Client: My target is a glycine zipper family protein from Parabacteroides, possibly one domain of it: MKKSYYLLTSLLITAILFSCQSIFDQESKVSNNPQDYIGQLHNEGMDYILNEIIKLPKTKSGTKFFDIQYIKKTTISFMKKKELLNKQITKSAYNDTFPDSLNFSDVPISNLQKDYLIRLIDILTVPKEADIKTVTNNIIELENEILQNNNLGENECFPILCGCSVARYSAIYWNENLEKWRVNILGINKSQQKTITTKSGDPEEGFWDGVWDIAKEDAIGAALGALGGAGIGGIGAGPGAIGGGCIASGTEAAHKIF

My starting binder is this nanobody: QVQLQESGGGLVQAGGSLRLSCAASGRTFIVKVMGWFRQAPGKEREFVATIKWKDGSTYYTDSVKGRFTISRDNAKNTVYLQMNSLKPDDTAVYYCAASLYSGGVYFSENLYFYWGQGTQVTVSS

Predicted structure:
Amino acid sequence: MKKSYYLLTSLLITAILFSCQSIFDQESKVSNNPQDYIGQLHNEGMDYILNEIIKLPKTKSGTKFFDIQYIKKTTISFMKKKELLNKQITKSAYNDTFPDSLNFSDVPISNLQKDYLIRLIDILTVPKEADIKTVTNNIIELENEILQNNNLGENECFPILCGCSVARYSAIYWNENLEKWRVNILGINKSQQKTITTKSGDPEEGFWDGVWDIAKEDAIGAALGALGGAGIGGIGAGPGAIGGGCIASGTEAAHKIF
Amino acid sequence: QVQLQESGGGLVQAGGSLRLSCAASGRTFIVKVMGWFRQAPGKEREFVATIKWKDGSTYYTDSVKGRFTISRDNAKNTVYLQMNSLKPDDTAVYYCAASLYSGGVYFSENLYFYWGQGTQVTVSS
């Protein structure tokens, strides 16, 4: 074999590997969102809640049954385990699922904050085959725009940045874990999902549509939770975002599965 | 980019009935909740009724329970408010509103992202 043949084949292999690495680097954006940790804790909270659901006894039909009060209680348990609640708020939370500041009935949200949340929902409103990386990169671009908006103060940005963080992490989590939730909750194979969704009468609510719908609820729940938690006597904007996101996520996941 | 248009307002005698309609257009598939608010002269806008798009669950303010019924027509992307046994205190501008969030309490106007222009309802004694 001549040296020129080996050199030519080596150069081709190197060029292929370099091109693949270059494409991968260009497709993945790095978030500058200072609230990125909120989305990480959201996903940890979802895993915690699923592990608690798995412990529940089965009904006679083989399903696990729980309601929104169980999701709220389990969310509080996660937040205590992560030391996200102070001792005084923790005692109040034992008597109620959440403080009144998290019921979202009187959240002080501005029109500019609503406009950004609408744009976030638009990014999550995608075809079934949409690439997770494309969606998360578009959310990162929105985060950068929010951070560069000189008309927004830090407190005004915080809830919408929490919403964006939770949206990115939630979309990834549910893309990877929604089927795991279905199997453990229903005790059935995944071929029966379509029968349940056609009973609801909306064929656009397939498995992948469920992922994007949950991510939308989680994003808004996190933003509203941050606003409610930041109020006087509240649990804090960060804890509020985590609690609001986790409750929205568990509630909407249950709606998609049942 | 959701547009809401109310219709069906007008003048009616006390004890009478009206049916308000709210037609939604544009990106209506993102709407999770629709509702009605009203604002009487010199008063703040207040919640009247709301309906969840997915499961049809409804909520009413106490002063209209048993008299008003909110309903939807999925094919027409339209929400209705059937108002019976109308009282002079029901006189207000009625606003249709839409929310993108389904997991909260629907009494606060802050949770509604899109609003119509309003339609006048006047109940004479």
């Amino acid at each position: 074999m001549k040296k020129s043949y080996y050199l030519l084949t080596s150069l081709l292999i190197t060029a292929i590997l370099f091109s693949c690495q270059s494409i991968f680097d260009q497709e993945s954006k790095v978030s500058n969102n200072p609230q990125d940790y909120i989305g990480q804790l959201h996903n940890e909270g979802m895993d915690y809640i699923l592990n608690e659901i798995i412990k529940l006894p089965k009904t006679k039909s083989g399903t696990k049954f729980f309601d929104i009060q169980y999701i709220k209680k389990t969310t509080i348990s996660f937040m205590k385990k992560k030391e996200l609640l102070n001792k005084q708020i923790t005692k109040s939370a034992y008597n109620d699922t959440f403080p009144d500041s998290l019921n979202f009935s009187d959240v002080p949200i501005s029109n500019l904050q609503k406009d950004y949340l609408i744009r976030l929902i638009d990014i999550l409103t995608v075809p079934k085959e949409a690439d997770i990386k494309t969606v998360t990169n578009n959310i990162i671009e929105l985060e950068n725009e929010i951070l560069q908006n000189n008309n927004l103060g830090e407190n005004e940005c915080f809830p919408i940045l929490c919403g964006c963080s939770v949206a990115r992490y939630s979309a990834i989590y549910w893309n990877e874990n929604l089927e795991k939730w279905r199997v453990n909750i229903l005790g059935i194979n995944k071929s029966q999902q379509k029968t349940i969704t056609t009973k609801s009468g909306d064929p656009e609510e397939g498995f992948w549509d469920g992922v994007w719908d949950i991510a939308k609820e989680d994003a808004i729940g996190a933003a509203l939770g941050a606003l409610g938690g930041a109020g006087i006597g509240g649990i804090g904007a960060g804890p509020g975002a985590i609690g609001g996101g986790c409750i929205a996520s568990g509630t909407e996941a249950a709606h998609k599965i049942f | 980019q959701v547009q809401l248009q109310e219709s069906g307002g007008g003048l009616v005698q006390a004890g009478g009935s009206l049916r308000l309609s709210c037609a939604a257009s544009g990106r209506t598939f993102i709407v999770k909740v629709m509702g009605w608010f009203r604002q009487a002269p010199g008063k703040e806008r207040e919640f009247v009724a709301t309906i969840k798009w997915k499961d049809g669950s409804t909520y009413y303010t106490d002063s209209v329970k048993g008299r008003f019924t909110i309903s939807r027509d999925n094919a027409k992307n339209t929400v209705y408010l059937q108002m019976n046994s109308l009282k002079p205190d029901d006189t207000a501008v009625y606003y249709c509103a839409a929310s993108l969030y389904s997991g909260g309490v629907y009494f606060s106007e802050n949770l509604y992202f899109y609003w119509g222009q309003g339609t006048q309802v006047t109940v004479s004694s």

How does it sit on the target?

Consultant: None of these binders has been made or assayed, so every structure and outcome is computed. Numbering runs sequentially along each chain, with no antibody scheme.

CDR3 makes most of the contacts. Its L100, F113 and Y114 cover a helical target patch comprising K114, L117, I118 and I121, while Y101 and L111 cover target I220, G221 and L224. Binder S102 hydrogen-bonds to target E217. In CDR1 and CDR2, R27 and K54 form salt bridges with target D122 and E252, respectively. We compare each variant with the incumbent, the best design so far.

Client: Take Y101H and F113Y. Y101 rests on target I220, G221 and L224, and F113 on target K114, L117 and I118. Does this variant retain, exceed or fall short of the incumbent's binding?

Consultant: It is predicted to fall far short. No reliable pose emerges. Both substitutions add polarity against largely hydrophobic surfaces, so either could be responsible.

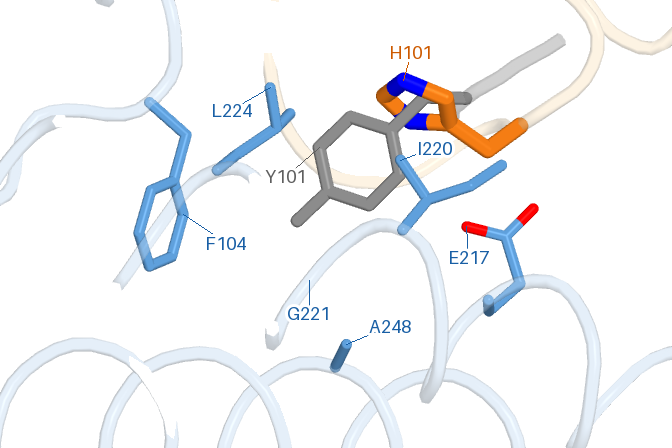
Y101H near target I220, G221 and L224, with the old side chain gray, the new one orange and target residues blue. In every panel, a dashed line is a polar contact in that particular model; only those that persist from model to model count as bonds in the text.

Client: Binder N110 hydrogen-bonds to target V107 and K114, and L111 leans on target L224. Would N110R with L111N help or hurt?

Consultant: Hurt badly, according to the prediction. The placement is too uncertain to give contacts, but arginine may not fit asparagine's bonding geometry, and position 111 loses its hydrophobic character.

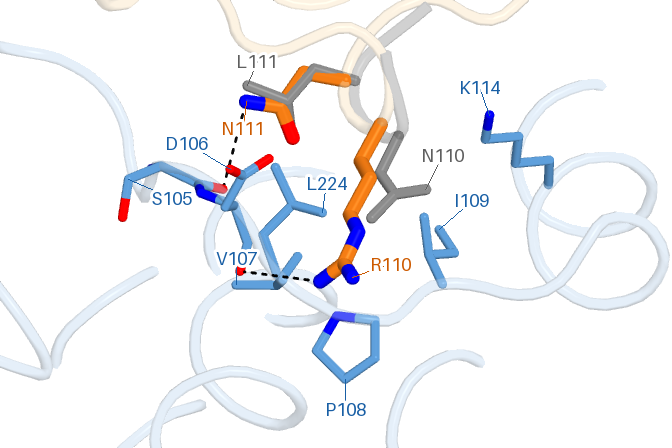
N110R and L111N near target V107, K114 and L224.

Client: Binder L100 covers target I118 and I121, E109 grazes target K114, and F113 sits on the same helix. If I introduce L100M, E109I and F113Y, does binding go down?

Consultant: Yes, predicted binding drops sharply, with no dependable pose. F113Y appears again, so its hydroxyl is a suspect, though it never acts alone.

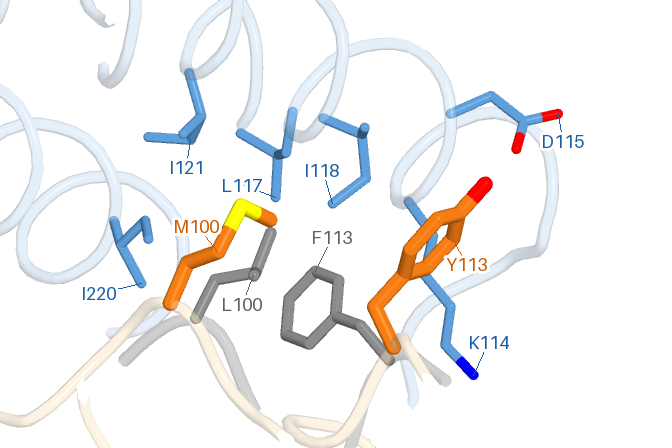
F113Y and L100M near target K114, L117, I118 and I121.

Client: Binder I30 touches target T125, and K54 pairs with target E252 near the positive K256. Should the I30S, K54R variant bind worse than the incumbent?

Consultant: No, it is expected to bind better, and both substitutions carry forward. S30 hydrogen-bonds to target T125. R54 keeps the salt bridge and the like-charged neighbor, adding packing and a hydrogen bond with target H255. Binder Y101 also reaches target A248. Arginine's broad tip may help by engaging two partners.

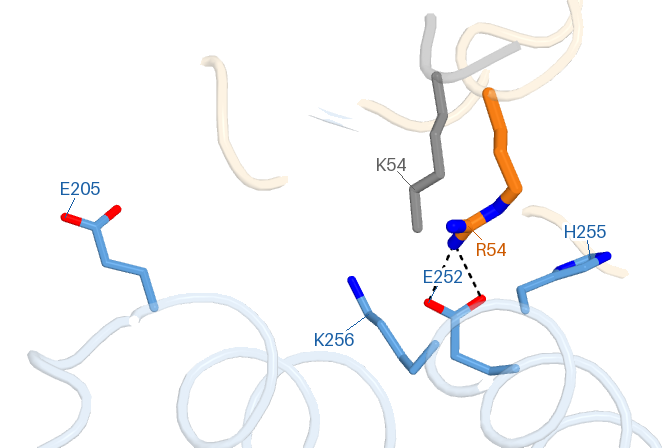
K54R near target E252, H255 and K256.

Client: Binder F29 now has no stable contact, and Y112 bonds to target K114 through its own backbone. After F29R and Y112A, does binding decline?

Consultant: No, modelled binding rises, making this the incumbent. R29 hydrogen-bonds to the backbone of target V126, despite the target's positive K216 nearby. A112 keeps the backbone bond, which needs no ring. The pose shifts: Y101 trades target A248 for F104, and binder S30 and S102 each lose a hydrogen bond. That mixed exchange leaves the cause unclear.

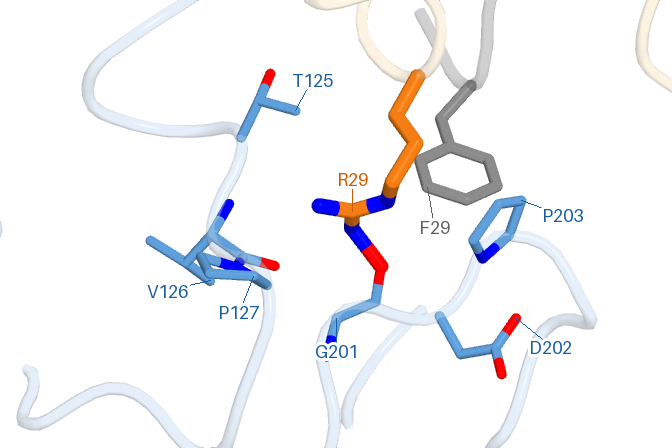
F29R near target T125, V126 and P127.

Client: Binder R54 engages target E252 and H255, while S108 brushes target D106. Does R54Q with S108D favor binding or disfavor it?

Consultant: The prediction strongly disfavors it. Q54 holds target H255 but loses the salt bridge, and D108 lies against target S105 and D106. Removing a charge pair and bringing two acids together could both be costly.

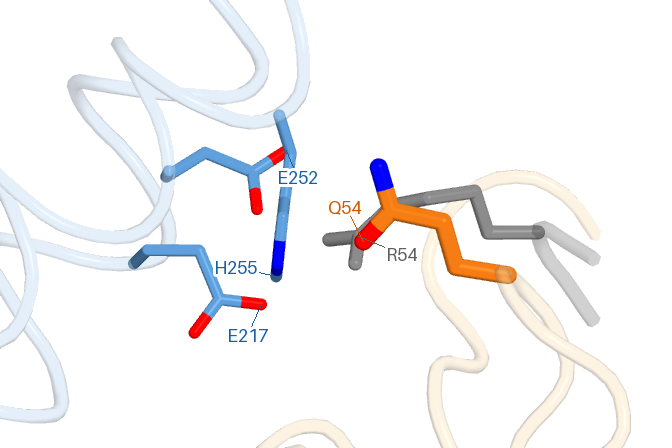
R54Q near target E217, E252 and H255.

Client: Binder G103 and E109 only skim target E217 and K114, respectively, and G104 has no lasting partner. Does the G103F, G104S, E109D variant match, exceed or trail the incumbent?

Consultant: It exceeds it in predicted binding, and all three are kept. F103 settles against target F104, I220, G221 and A248. S104 grazes target S105, and D109 has no steady contact. Binder S102 regains its backbone bond to target E217, although Y101 and L111 lose some packing. Filling a hydrophobic hollow is the likeliest explanation, but F103 is not isolated here.

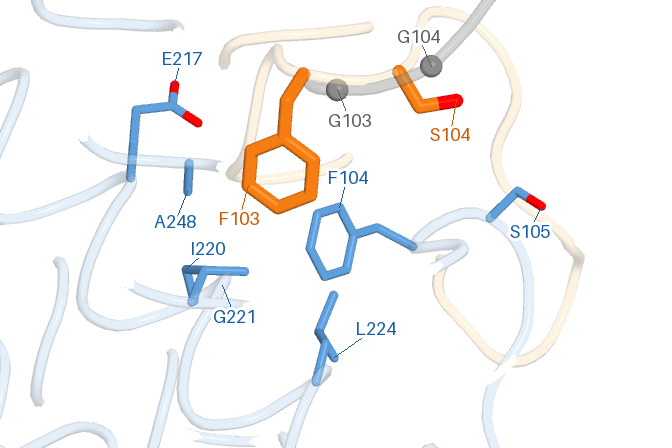
G103F and G104S near target F104, S105, I220 and A248.

Client: Binder R29 now lightly touches target T125, E204 and K216. Y106 rests on target S105, which F107 just reaches. Would R29L, Y106H and F107L help or hurt?

Consultant: They are predicted to hurt. L29 finds target W208, and binder K32 pairs with target E217, but H106 and L107 make no stable contact and S108 loses its bond to target D106. A looser hold on that target loop may outweigh the gains.

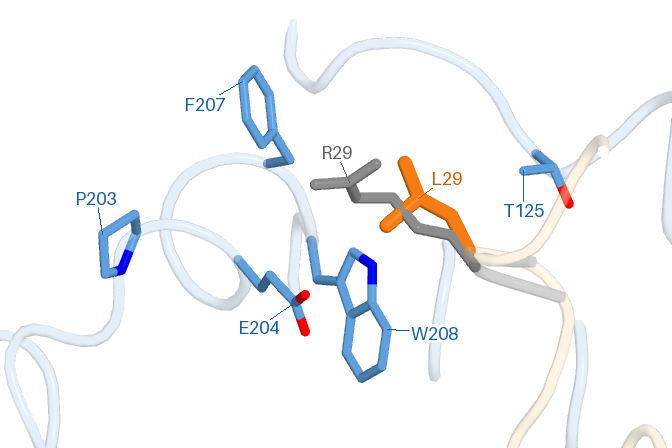
R29L near target T125, E204 and W208.

Client: Binder Y101 bonds to the backbone of target F104 and covers I220 and L224. F103 fills its hollow, and Y106 meets target S105. If I introduce Y101S, F103W and Y106R, does binding fall?

Consultant: Yes, computed binding falls steeply. S101 retains only target I220, W103 meets target F104 and G244, and R106 hardly reaches target S105. Binder S102 and N110 each lose a hydrogen bond. Serine may be too small and tryptophan too bulky for these neighboring sites.

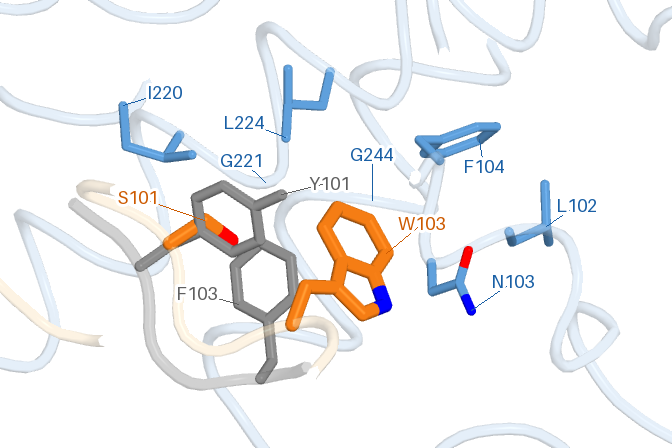
F103W and Y101S near target F104, I220 and G244.

Client: Binder F103 contacts target F104, I220, G221 and A248, while F107 skims target S105. Should F103S with F107Y bind worse?

Consultant: Yes, far worse in the prediction. S103 has no lasting contact, and Y107 still only skims. Binder Y101 and S108 gain some packing, but S108 loses its bond to target D106. Emptying the hollow is the probable cost.

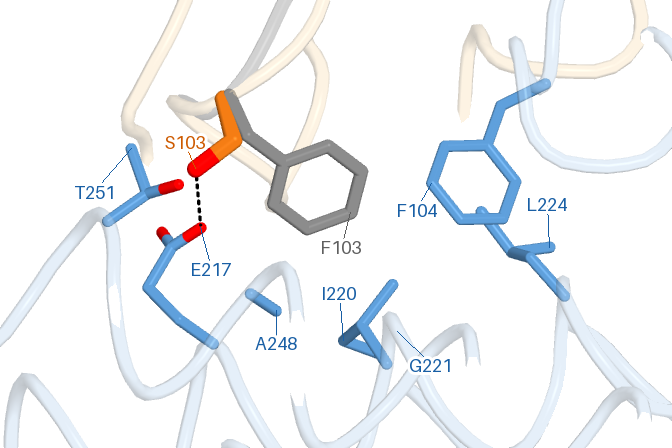
F103S near target F104, I220, G221 and A248.

Client: With binder F103 in that hollow and F113 on target K114, L117 and I118, does binding decrease after F103P and F113W?

Consultant: Yes, a large decrease is predicted. W113 keeps those contacts and adds target I220, but P103 holds nothing steadily. The pose moves, and binder S102 loses its bonds to target E217, which now pairs with binder K32. Proline may both vacate the hollow and distort the loop, obscuring tryptophan's own effect.

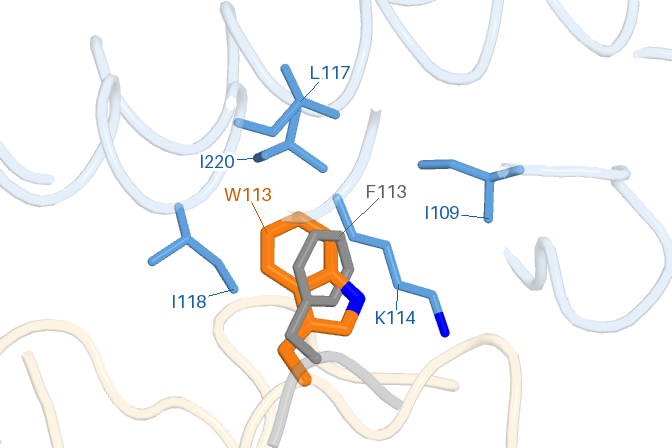
F113W near target K114, L117, I118 and I220.

Client: Binder W53 has no consistent partner, and L111 now lies on target S105 and D106. Do W53I and L111G favor binding or disfavor it?

Consultant: They heavily disfavor it, as modelled. I53 remains unengaged, and G111 only brushes target K114. Binder N110 loses its bond to target V107, while Q1 and R27 lose contacts with target D122. Glycine probably removes packing and loosens CDR3, though W53 could matter indirectly.

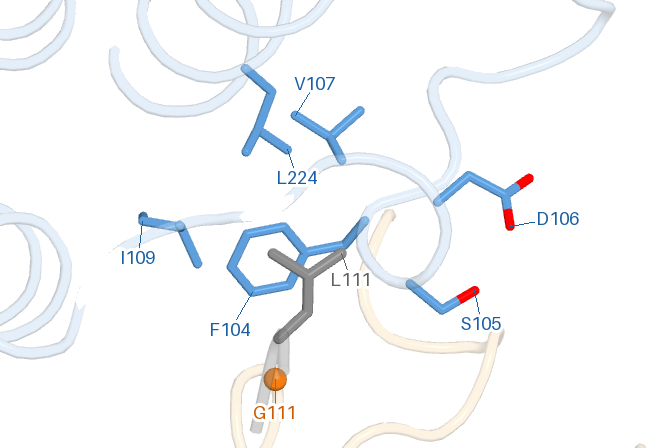
L111G near target S105, D106 and V107.

Client: Binder F113 and Y114 share target I118, with F113 also on target K114 and L117. Does F113I with Y114H retain, exceed or fall short of the incumbent's binding?

Consultant: It is expected to fall far short, and no trustworthy pose results. The smaller side chains may cover that helix poorly.

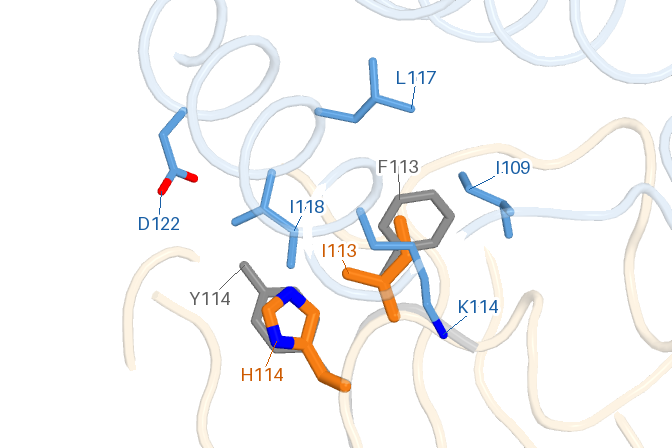
F113I and Y114H near target K114, L117 and I118, with the variant laid onto the earlier design's pose.

Client: Binder S30 grazes target I121 and T125, R54 holds target E252 and H255, and Y101 meets target F104, I220 and L224. Would S30F, R54Y and Y101R help or hurt?

Consultant: Hurt greatly, by prediction. In a shifted pose, F30 covers target T125, V126 and P127, and R101 forms a salt bridge with target E217. However, Y54 loses target E252 and scarcely reaches H255, and binder L100 leaves target I118. The new contacts apparently cannot replace the old anchors.

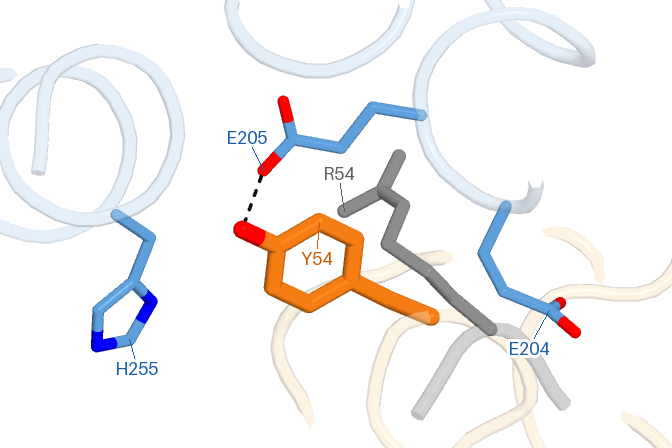
R54Y near target E204, E205 and H255, with the old binder laid onto the new pose.

Client: Binder S99 has no steady contact, and L111 rests on target S105 and D106. If I introduce S99I and L111M, does binding go down?

Consultant: No, predicted binding goes up, and this becomes the incumbent. M111 keeps both contacts and adds target V107, I109 and L224. Binder S104 and Y106 gain hydrogen bonds to target S105. Flexible methionine may fit better between loop and helix, while I99, still without a partner, could contribute indirectly.

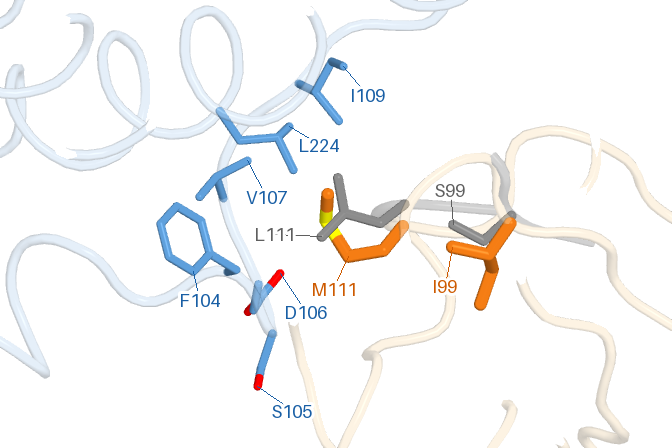
L111M and S99I, shown with target S105, D106, V107, I109 and L224.

Client: Binder M111 spans that loop and target L224, while F103 touches target F104, E217, I220, G221 and A248. Should F103Y with M111K bind worse?

Consultant: Yes, it is predicted to bind far worse, with no credible pose. Burying either a hydroxyl or a charge in these snug sites could explain it.

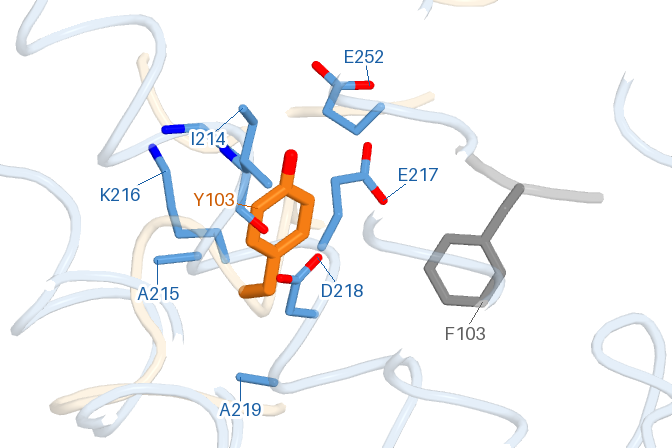
F103Y near target K216, E217 and E252, with the variant laid onto the earlier design's pose.

Client: Binder S30 lightly touches target I121, D122, T125 and K216, and A112 has its backbone bond to target K114. After S30I and A112Y, does binding weaken?

Consultant: Yes, modelled binding weakens greatly with these starting residues restored. I30 lies against target I121 and T125, and Y112 keeps the bond. Elsewhere, binder Q1 and Y101 lose hydrogen bonds to target D122 and F104, respectively. The local contacts do not explain so large a drop.

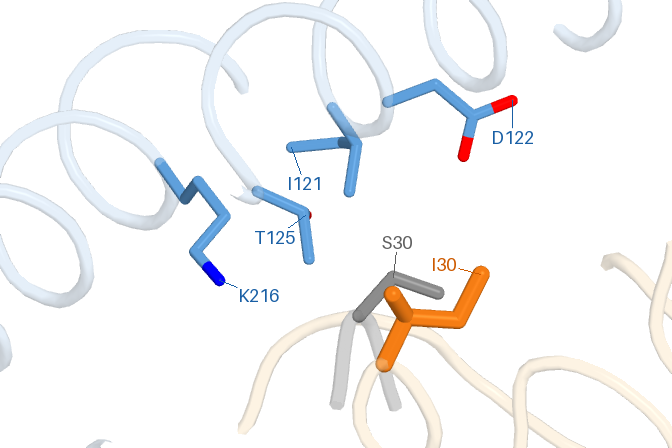
S30I near target I121, D122, T125 and K216.

Client: Which design comes out best overall?

Consultant: The one carrying F29R, I30S, K54R, S99I, G103F, G104S, E109D, L111M and Y112A. Its predicted binding is far better than the starting design's, and its interface is confidently modelled. Its sequence is: QVQLQESGGGLVQAGGSLRLSCAASGRTRSVKVMGWFRQAPGKEREFVATIKWRDGSTYYTDSVKGRFTISRDNAKNTVYLQMNSLKPDDTAVYYCAAILYSFSVYFSDNMAFYWGQGTQVTVSS

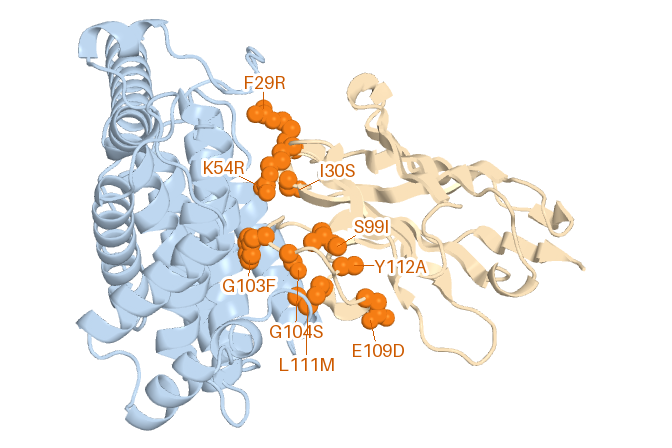
The whole final complex, with the target pale blue, the binder pale orange and side chains that differ from the start as orange spheres.

Client: What does this target want from a binder?

Consultant: Substitutions always come in groups here, so individual preferences are inferences. The predictions favor a hydrophobic CDR3 core: L100, F113 and Y114 on the target helix around I118, Y101 and F103 around target F104 and I220, and M111 between the target's V107 loop and L224.

Around that core, they favor small hydrogen-bonding residues, with binder S102 on target E217, and S104, S108 and N110 along the target loop from S105 to I109. Positive side chains suit the acidic rim: in the final model, binder R54 pairs with target E217 and E252, R29 with target D209, and K32 with target D213. Binder positions 30 and 112 appear to prefer small side chains.

The predictions argue against removing the charge at binder position 54, putting an acid at 108, or placing glycine or a polar residue at 111. They also discourage replacing Y101, F103 or F113, since even variants with similar aromatic rings there fare far worse.